# An antibody Fv against a Bradyrhizobium helix-turn-helix protein

The binder, an antibody Fv, covered a helical face of a helix-turn-helix domain-containing protein from Bradyrhizobium. This surface mixed acidic side chains with hydrophobic patches and was bordered by loops, including a stretch near the C-terminus.

Target sequence: MGRRFASLGLDEVERAELTSLASRRSTAQALALRARIILACAVGEQSKVVATRLGIDPDTVGKWRRRFAEHRLGGLWEPRSGTPRCETGTRPS

Starting design: VH: EVQLVESGGGLVKPGGSLKLSCAASGFTFSNSGMSWVRQTPEKRLELVAHIYNSGSTTYYPDTVKGRFTISRDNAKNTLYLQMSSLKSEDTAMYYCTRLGLLSQIVFYWGQGTTLTVSS VL: DIVMTQSHKFMSTSVGDRVSITCKASQDVDFLVAWYQQRPGQSPKLLIYSADKRFTGVPDRFTGSGSGTDFTFTISSVQAEDLAVYYCQQGFISSSTFGGGTKLEIK

The predicted pose of the binder on its target:
Amino acid sequence: MGRRFASLGLDEVERAELTSLASRRSTAQALALRARIILACAVGEQSKVVATRLGIDPDTVGKWRRRFAEHRLGGLWEPRSGTPRCETGTRPS
Amino acid sequence: EVQLVESGGGLVKPGGSLKLSCAASGFTFSNSGMSWVRQTPEKRLELVAHIYNSGSTTYYPDTVKGRFTISRDNAKNTLYLQMSSLKSEDTAMYYCTRLGLLSQIVFYWGQGTTLTVSS
Amino acid sequence: DIVMTQSHKFMSTSVGDRVSITCKASQDVDFLVAWYQQRPGQSPKLLIYSADKRFTGVPDRFTGSGSGTDFTFTISSVQAEDLAVYYCQQGFISSSTFGGGTKLEIK
């Protein structure tokens, strides 16, 4: 199907925080990658194109796109029991 | 366009109470952290309180803990600050602010509402 | 608490000059520092977040740098409308704190 996924529709605070995570060397590499995935998806890039450019599995791109659509910035962490989740105002790295 | 409009400021005697409100628009309020920041007559900026997007977690500095209560109504897109046991040092311009979810950085400020505590 | 110190309360400059304002944190705050502009009679406005990122709509003459404890805010070519008080802020911990402000005066 030649469908395009709807834009994730980042507001400027979400964009600023994702940009910060993706750009800082002190950010854990997994979080930086997830931020890059979301930023790319927000401009309308197809998951396959994003996956190729970032050198990762398209299913991984799809996973983080869906988590962000559902949970927004809170979806950037793995859904593991016992792992603390950042809610607001706390640096995640 | 993000808008944060405070109301409820005024003149209160020491020991009194007052409740501030902030009407928010132009963003998804229920997905955002919020805070109150005050500016003293000496122009210093101080965090007064912040509240997580769900309302489940709050923070207060020691200067106001036990006297001030931040709350939110996500259905009405409104932030509140209930203040009690007011002191002259609480005199300030009070700003409603929108915080980041991943940091305590203030991204947007309201126009402010003035509280004066004077006998 | 983490103290944010702006060593200069006042700075005087001329249109077209380059000016830098410093902010020092009493503890490591990583990159989580913001810079705000407050023009006379106005609310503060975010210019720089996460030490060196310009927020949306902010002109590129405003820049920031630093990490850890030492941070710098720079206006590369001062404009008349840049008359304001500039504040730094650490957003690293829940007890976020602001610098005392630096008032930029234009000759």
């Amino acid at each position: 199907m030649g469908r395009r996924f709807a834009s994730l529709g980042l507001d400027e605070v979400e964009r600023a925080e994702l940009t910060s995570l993706a750009s800082r060397r002190s950010t854990a590499q997994a979080l930086a990658l997830r931020a890059r995935i979301i930023l790319a998806c927000a401009v309308g890039e197809q998951s396959k194109v994003v996956a190729t450019r970032l050198g990762i599995d398209p299913d991984t791109v799809g996973k983080w796109r869906r988590r962000f659509a559902e949970h927004r910035l809170g979806g950037l962490w793995e859904p593991r029991s016992g792992t603390p989740r950042c809610e607001t105002g706390t640096r995640p790295s | 366009e993000v808008q944060l409009v405070e109301s409820g400021g005024g003149l209160v005697k020491p020991g009194g109470s007052l409740k501030l409100s902030c009407a928010a628009s132009g963003f998804t309020f229920s997905n955002s952290g919020m805070s109150w920041v005050r500016q003293t007559p000496e122009k210093r900026l101080e965090l007064v309180a912040h509240i997580y997007n769900s309302g489940s977690t709050t923070y207060y500095p020691d200067t106001v803990k036990g006297r001030f209560t931040i709350s939110r109504d996500n259905a009405k897109n409104t932030l509140y600050l209930q203040m009690s046991s007011l002191k002259s040092e609480d005199t300030a311009m009070y700003y409603c602010t929108r915080l980041g979810l991943l940091s305590q950085i203030v991204f947007y400020w309201g126009q402010g509402t003035t509280l004066t505590v004077s006998s | 608490d983490i103290v944010m110190t702006q060593s200069h309360k006042f700075m005087s400059t001329s249109v077209g000059d380059r000016v830098s304002i410093t902010c020092k944190a009493s503890q490591d705050v990583d990159f989580l520092v913001a810079w705000y502009q407050q023009r006379p009679g106005q609310s503060p406005k975010l210019l720089i977040y996460s030490a060196d990122k310009r927020f949306t709509g902010v002109p590129d003459r405003f820049t920031g740098s630093g990490s850890g404890t030492d941070f710098t805010f720079t206006i590369s070519s001062v404009q008349a409308e840049d008359l304001a008080v500039y504040y730094c802020q650490q957003g690293f911990i829940s007890s976020s704190t602001f610098g005392g402000g630096t008032k930029l005066e234009i000759k």

Residues labelled heavy or light belong to the antibody, numbered sequentially along each chain, and all others belong to the target. Every structure and outcome here was computed, with nothing measured at the bench. Each candidate was built from the running best, initially the starting design, and compared with it.

## Candidate 1

Heavy glutamine 104 to lysine was paired with light serine 50 to tyrosine. The glutamine had grazed Thr90, and the serine had hydrogen-bonded to Ser20.

Predicted affinity decreased sharply, and no reliable pose emerged. Tyrosine may have been too large for the serine's place against the helix, although the lysine could also have contributed.

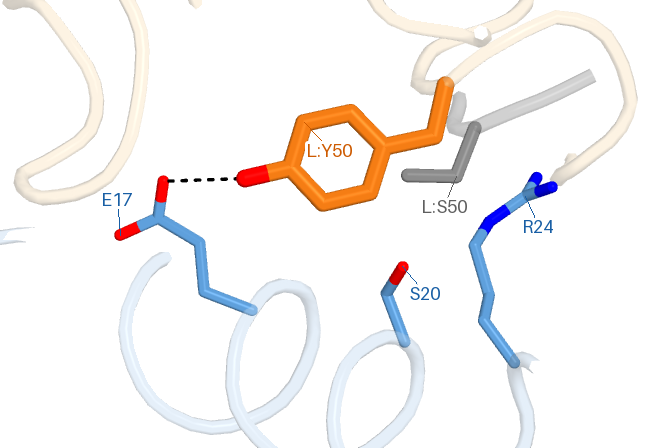
Light serine 50 to tyrosine near Glu17, Ser20 and Arg24, with the old side chain gray, the new one orange and target residues blue. These views use one predicted model apiece and draw its polar contacts as dashes; only those that persist from model to model count as bonds in the text.

## Candidate 2

In CDR-H3, heavy glycine 100 to lysine accompanied heavy leucine 101 to tyrosine. The glycine had brushed Val13 and Glu17, while the leucine had packed against Leu73 and made a backbone hydrogen bond to Glu17.

The result was a large decrease in predicted affinity, with the binder's placement uncertain. Either larger side chain might have crowded the loop.

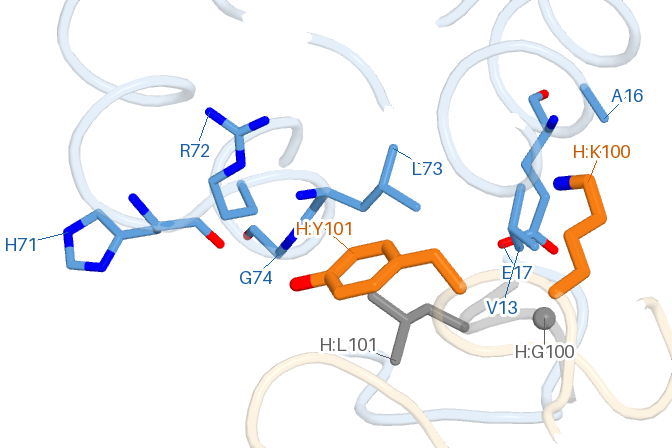
Heavy glycine 100 to lysine and leucine 101 to tyrosine, overlaid on the earlier pose near Val13, Glu17 and Leu73.

## Candidate 3

The changes were light aspartate 30 to tryptophan and light alanine 51 to tyrosine. The aspartate had hydrogen-bonded to Ser26, and the alanine had no stable contact.

Predicted affinity fell steeply, leaving no trustworthy complex. Two bulky rings possibly disturbed the light-chain loops.

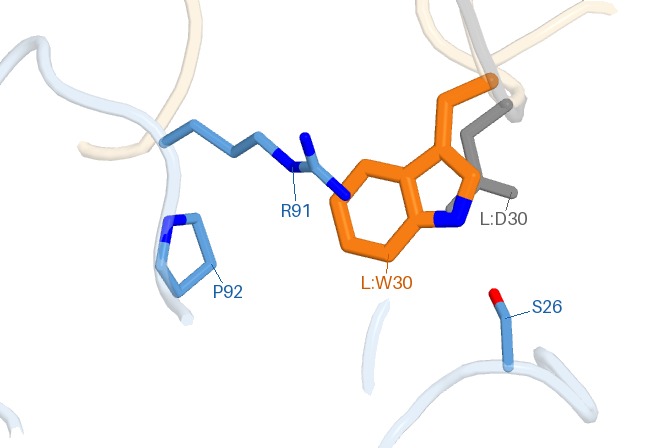
Light aspartate 30 to tryptophan, with Ser26, Arg91 and Pro92.

## Candidate 4

Heavy leucine 101 to phenylalanine came with heavy glutamine 104 to asparagine. The leucine had engaged Leu73 and Glu17, and the glutamine had skimmed Thr90.

Predicted affinity increased, making this the running best. Heavy Phe101 kept the leucine's contacts and added Val13 and Glu14, while heavy Asn104 lightly touched Thr90 and Arg91. Light Lys53 gained a hydrogen bond to Ser23, and heavy Leu102 left Leu73. The ring probably filled the hydrophobic patch better, though its effect was not isolated.

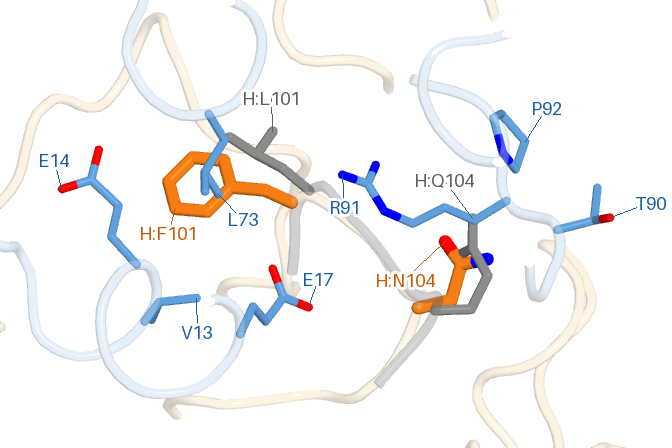
Heavy leucine 101 to phenylalanine and glutamine 104 to asparagine, with Val13, Glu14, Leu73 and Thr90.

## Candidate 5

Light tyrosine 49 to phenylalanine was combined with light serine 50 to leucine. The tyrosine had packed on Ala16 and hydrogen-bonded to its backbone. The serine had bonded to Ser20 and, through a backbone hydrogen bond, to Arg24.

Predicted affinity decreased greatly. The Ala16 packing and Arg24 bond survived, but removing the hydroxyls cost the bonds to Ala16 and Ser20, a likely cause. Among other shifts, heavy Ser103 lost its bond to Glu17, while light Thr56 gained one to Glu12.

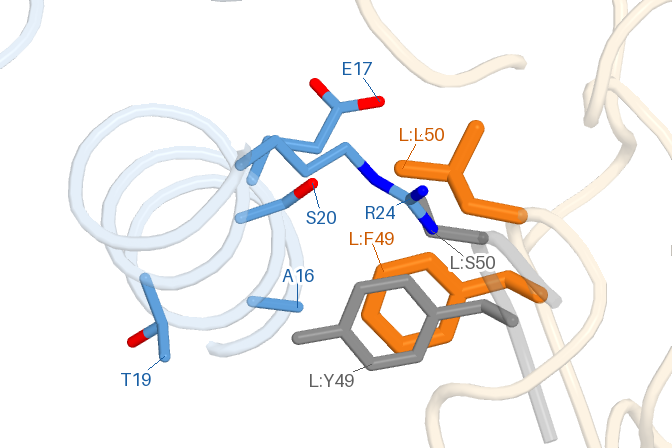
Light tyrosine 49 to phenylalanine and serine 50 to leucine, with Ala16, Ser20 and Arg24.

## Candidate 6

This candidate carried heavy glycine 100 to aspartate and light aspartate 30 to valine. The glycine had lain close to Val13 and Glu17, and the aspartate by now had no persistent contact.

A steep decrease in predicted affinity followed, without a dependable pose. A carboxylate beside Glu17 could have added repulsion to crowding.

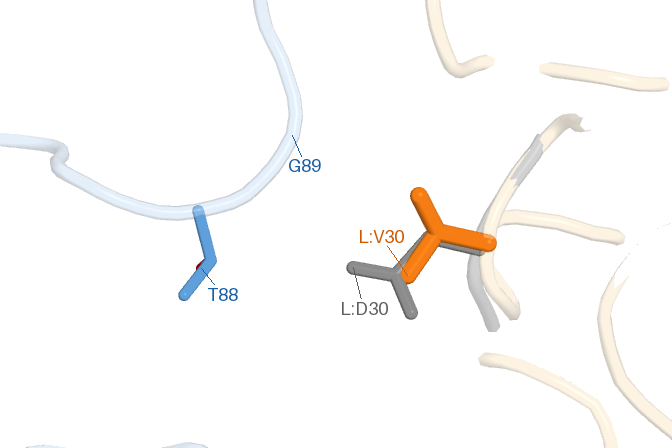
Light aspartate 30 to valine, overlaid on the earlier pose with Thr88 and Gly89.

## Candidate 7

Heavy arginine 98 to serine was joined by heavy asparagine 104 to serine. The arginine had formed a salt bridge with Asp11 and packed on Val13, whereas the asparagine had only grazed Thr90 and Arg91.

Predicted affinity dropped sharply, and the pose became uncertain. Serine has neither arginine's charge nor its reach, so losing the salt bridge was the likelier explanation.

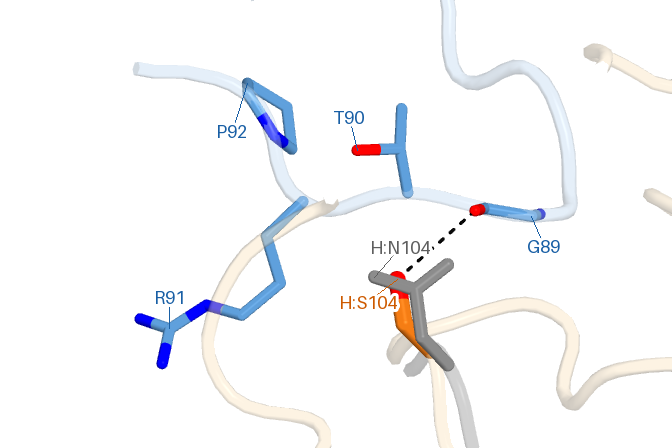
Heavy asparagine 104 to serine, with Gly89, Thr90, Arg91 and Pro92.

## Candidate 8

Heavy glycine 100 to serine was tested with heavy serine 103 to threonine. The glycine had skimmed Val13 and Glu17, and the serine had hydrogen-bonded to Glu17.

The decrease in predicted affinity was large, and the binder adopted a different pose. There heavy Ser100 packed on Glu17, and heavy Thr103 made a backbone hydrogen bond to it. Even small additions may have been hard to fit around this glutamate.

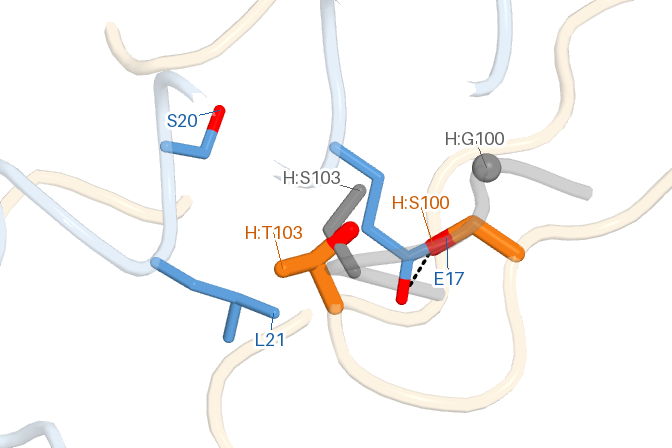
Heavy glycine 100 to serine and serine 103 to threonine, with the designs superposed near Glu17, Ser20 and Leu21.

## Candidate 9

Heavy asparagine 53 to serine accompanied heavy serine 103 to histidine. The asparagine, in CDR-H2, had no stable contact, and the serine had bonded to Glu17.

Predicted affinity increased, and both changes entered the running best. Heavy His103 preserved the Glu17 bond, and heavy Ser53 made side-chain and backbone hydrogen bonds with Glu87. Heavy Phe101 traded Val13 and Glu14 for Gly74 and Glu87, and its backbone bonded to that of Thr88. A firmer hold on the C-terminal stretch plausibly explained the gain.

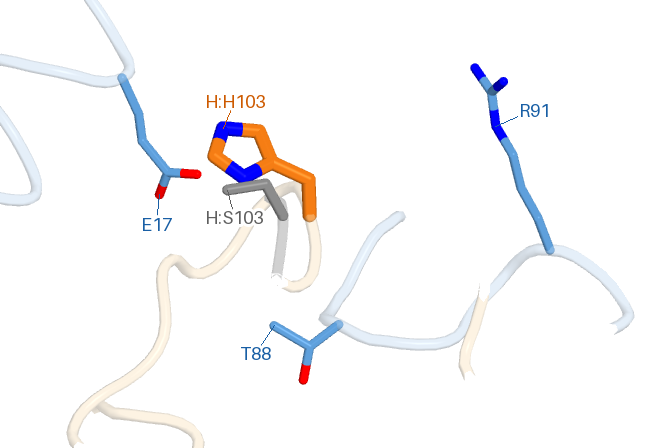
Heavy serine 103 to histidine, with Glu17, Thr88 and Arg91.

## Candidate 10

Light serine 50 to leucine was paired with light phenylalanine 92 to histidine. The serine had bonded to Ser20 and Arg24, and the phenylalanine had rested on Arg91.

Predicted affinity decreased markedly, and no credible pose remained. As in candidates 1 and 5, a larger residue had displaced light Ser50, suggesting a need for a small hydroxyl group there.

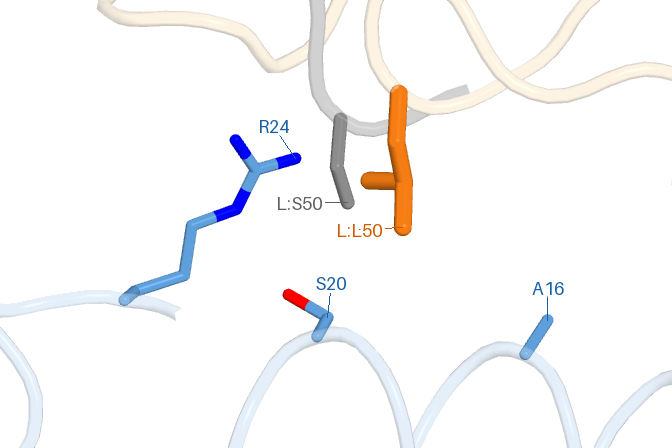
Light serine 50 to leucine, with Ala16, Ser20 and Arg24.

## Candidate 11

Heavy glycine 100 to phenylalanine came with light serine 94 to isoleucine. The glycine had brushed Val13, Glu17 and Thr88, and the serine had hydrogen-bonded to the Gly89 backbone.

Predicted affinity decreased heavily, with no settled placement. The ring probably lacked room, and isoleucine could not supply the serine's hydroxyl.

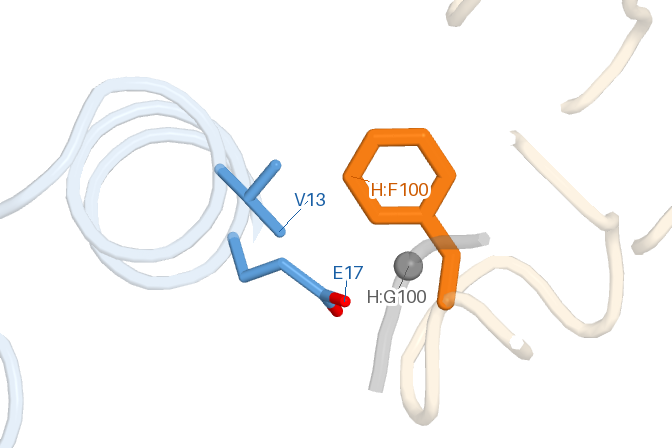
Heavy glycine 100 to phenylalanine, with Val13 and Glu17.

## Candidate 12

The changes were heavy tyrosine 52 to asparagine, heavy isoleucine 105 to phenylalanine and light phenylalanine 92 to lysine. The tyrosine had packed on Glu87 and Thr88 and bonded to the latter's backbone. The isoleucine had no lasting contact, and the phenylalanine had lain against Arg91.

Predicted affinity increased, so all three were carried forward. Heavy Asn52 packed on Glu87 and Thr90, while the other new residues made no steady contact. Heavy Asn104 gained a hydrogen bond to Thr88, and heavy Leu102 a backbone bond to Arg91. The smaller asparagine may have let this stretch settle against CDR-H3, but no change could be credited alone.

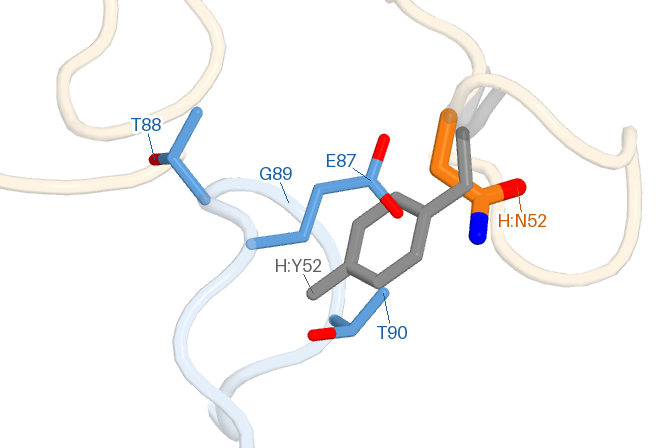
Heavy tyrosine 52 to asparagine, with Glu87, Thr88, Gly89 and Thr90.

## Candidate 13

This candidate combined heavy asparagine 52 to serine, heavy phenylalanine 107 to methionine and light aspartate 52 to asparagine. The asparagine had touched Glu87 and Thr90, and the phenylalanine had covered Val13, Ala16 and Glu17. The aspartate had formed a salt bridge with Arg24.

Predicted affinity decreased sharply, and the pose was unreliable. Losing either the flat ring or the charge pair might have been responsible.

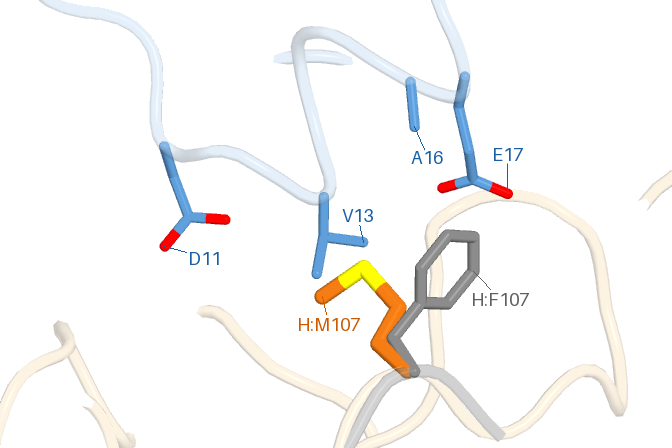
Heavy phenylalanine 107 to methionine, overlaid on the earlier pose with Val13, Ala16 and Glu17.

## Candidate 14

Heavy phenylalanine 101 to asparagine accompanied heavy leucine 102 to isoleucine. The phenylalanine had packed on Leu73, Gly74, Cys86 and Glu87, and the leucine on Glu17, Leu21 and Trp77. Both had backbone bonds to Glu17, with others to Thr88 and Arg91 respectively.

Predicted affinity decreased. Heavy Ile102 kept the leucine's packing and added Leu73 but lost Arg91. Heavy Asn101 retained only the Glu17 bond, and heavy Ser53 released Glu87. A small polar residue probably could not bridge the hydrophobic patch and the C-terminal stretch.

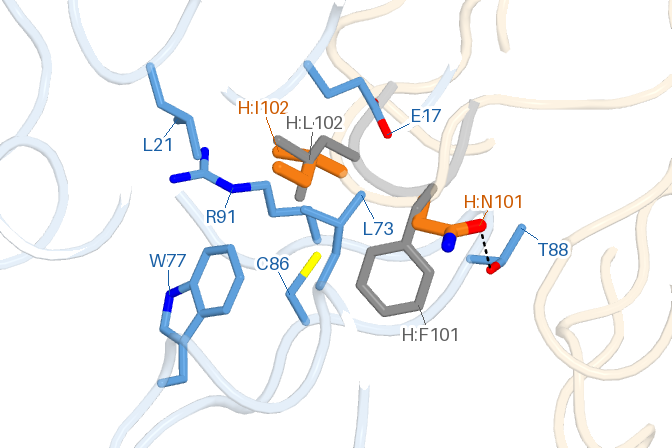
Heavy phenylalanine 101 to asparagine and leucine 102 to isoleucine, with Glu17, Leu21, Leu73 and Trp77.

## Candidate 15

Heavy phenylalanine 101 to leucine, histidine 103 to glycine and asparagine 104 to glutamine were made together. The phenylalanine had spanned Leu73 to Thr88, the histidine now only grazed Glu17 and Thr88, and the asparagine had bonded to Thr88.

A large decrease in predicted affinity resulted. Heavy Leu101 still reached Glu17, Leu73, Glu87 and Thr88, but its backbone bond moved from Thr88 to Gly89. The glycine and glutamine made only glancing contacts, heavy Ser53 lost Glu87, and heavy Leu102 lost Leu21. The C-terminal stretch appeared to have slipped.

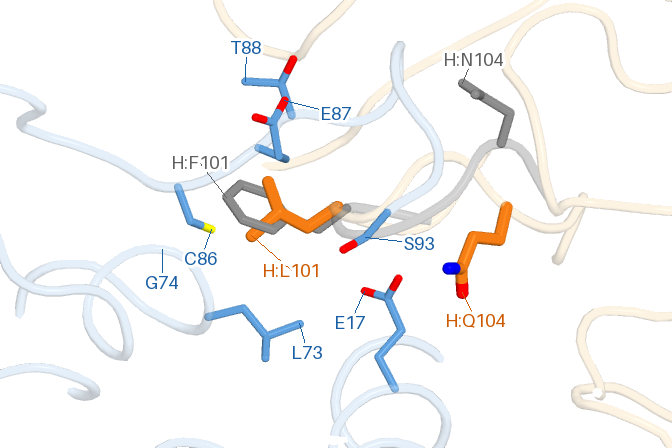
Heavy phenylalanine 101 to leucine and asparagine 104 to glutamine, with Glu17, Leu73, Glu87 and Thr88.

## Candidate 16

Heavy arginine 98 to glycine was paired with heavy tyrosine 108 to lysine. Both old residues had packed on Val13, and the arginine had paired with Asp11.

Predicted affinity fell greatly, with no convincing pose. The lysine apparently could not compensate for the missing salt bridge and hydrophobic cover.

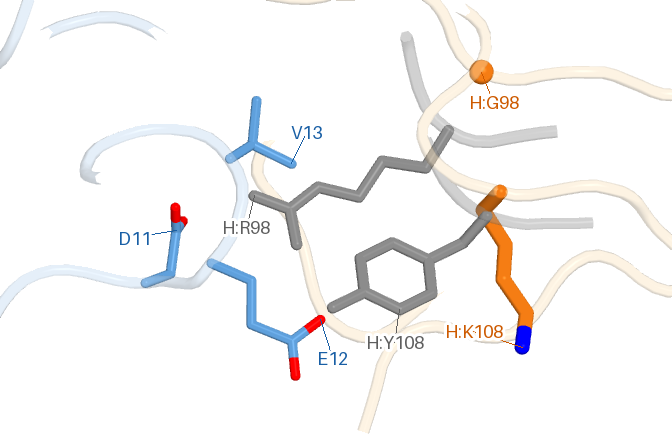
Heavy arginine 98 to glycine and tyrosine 108 to lysine, with Asp11, Glu12 and Val13.

## Candidate 17

Heavy glycine 100 to proline came with heavy phenylalanine 107 to valine. The glycine had skimmed Val13, Glu17 and Thr88, and the phenylalanine had covered Val13, Ala16 and Glu17.

Predicted affinity decreased steeply, and the complex was poorly defined. Proline may have distorted the loop, while valine would cover less of the helix.

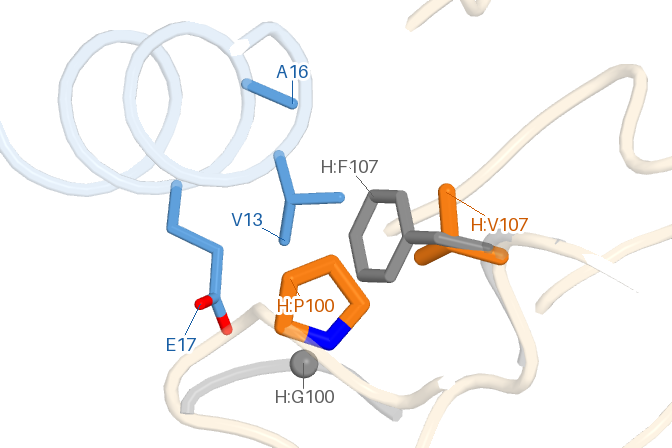
Heavy glycine 100 to proline and phenylalanine 107 to valine, overlaid on the earlier pose with Val13, Ala16 and Glu17.

## What the predictions favored

Candidate 12, which inherited the changes of candidates 4 and 9, was the best overall. Its interface was modelled confidently, and its predicted affinity was far above that of the start.

Final design: VH: EVQLVESGGGLVKPGGSLKLSCAASGFTFSNSGMSWVRQTPEKRLELVAHINSSGSTTYYPDTVKGRFTISRDNAKNTLYLQMSSLKSEDTAMYYCTRLGFLHNFVFYWGQGTTLTVSS VL: DIVMTQSHKFMSTSVGDRVSITCKASQDVDFLVAWYQQRPGQSPKLLIYSADKRFTGVPDRFTGSGSGTDFTFTISSVQAEDLAVYYCQQGKISSSTFGGGTKLEIK

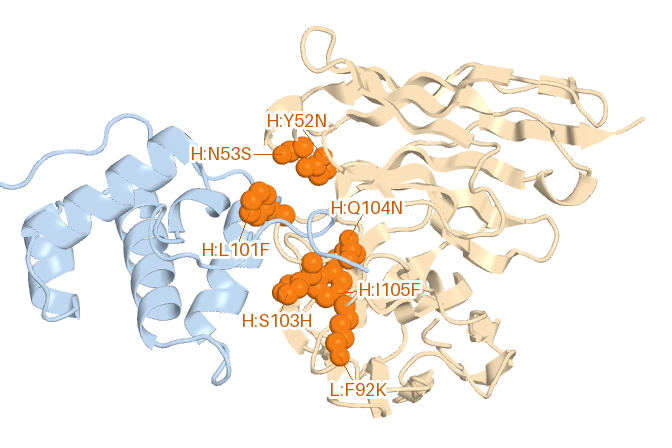
The final complex, with the target pale blue, the binder pale orange and side chains differing from the start as orange spheres.

Because changes always came in groups, preferences at single positions remained inferences. Along the helix, the predictions favored aromatic heavy Phe107 and Tyr108 over Val13, hydroxyls on light Tyr49 and Ser50, and complementary charges from heavy Arg98 to Asp11 and light Asp52 to Arg24.

At the center, they favored a CDR-H3 backbone bonded to Glu17, an aromatic heavy Phe101 on Leu73 and an aliphatic heavy Leu102 against Leu21 and Trp77. Compact polar residues at heavy 52, 53 and 104 suited the stretch from Glu87 to Thr90.

The predictions argued against replacing heavy Gly100, enlarging light Ser50, removing the salt bridges or giving up the rings at heavy 101 and 107.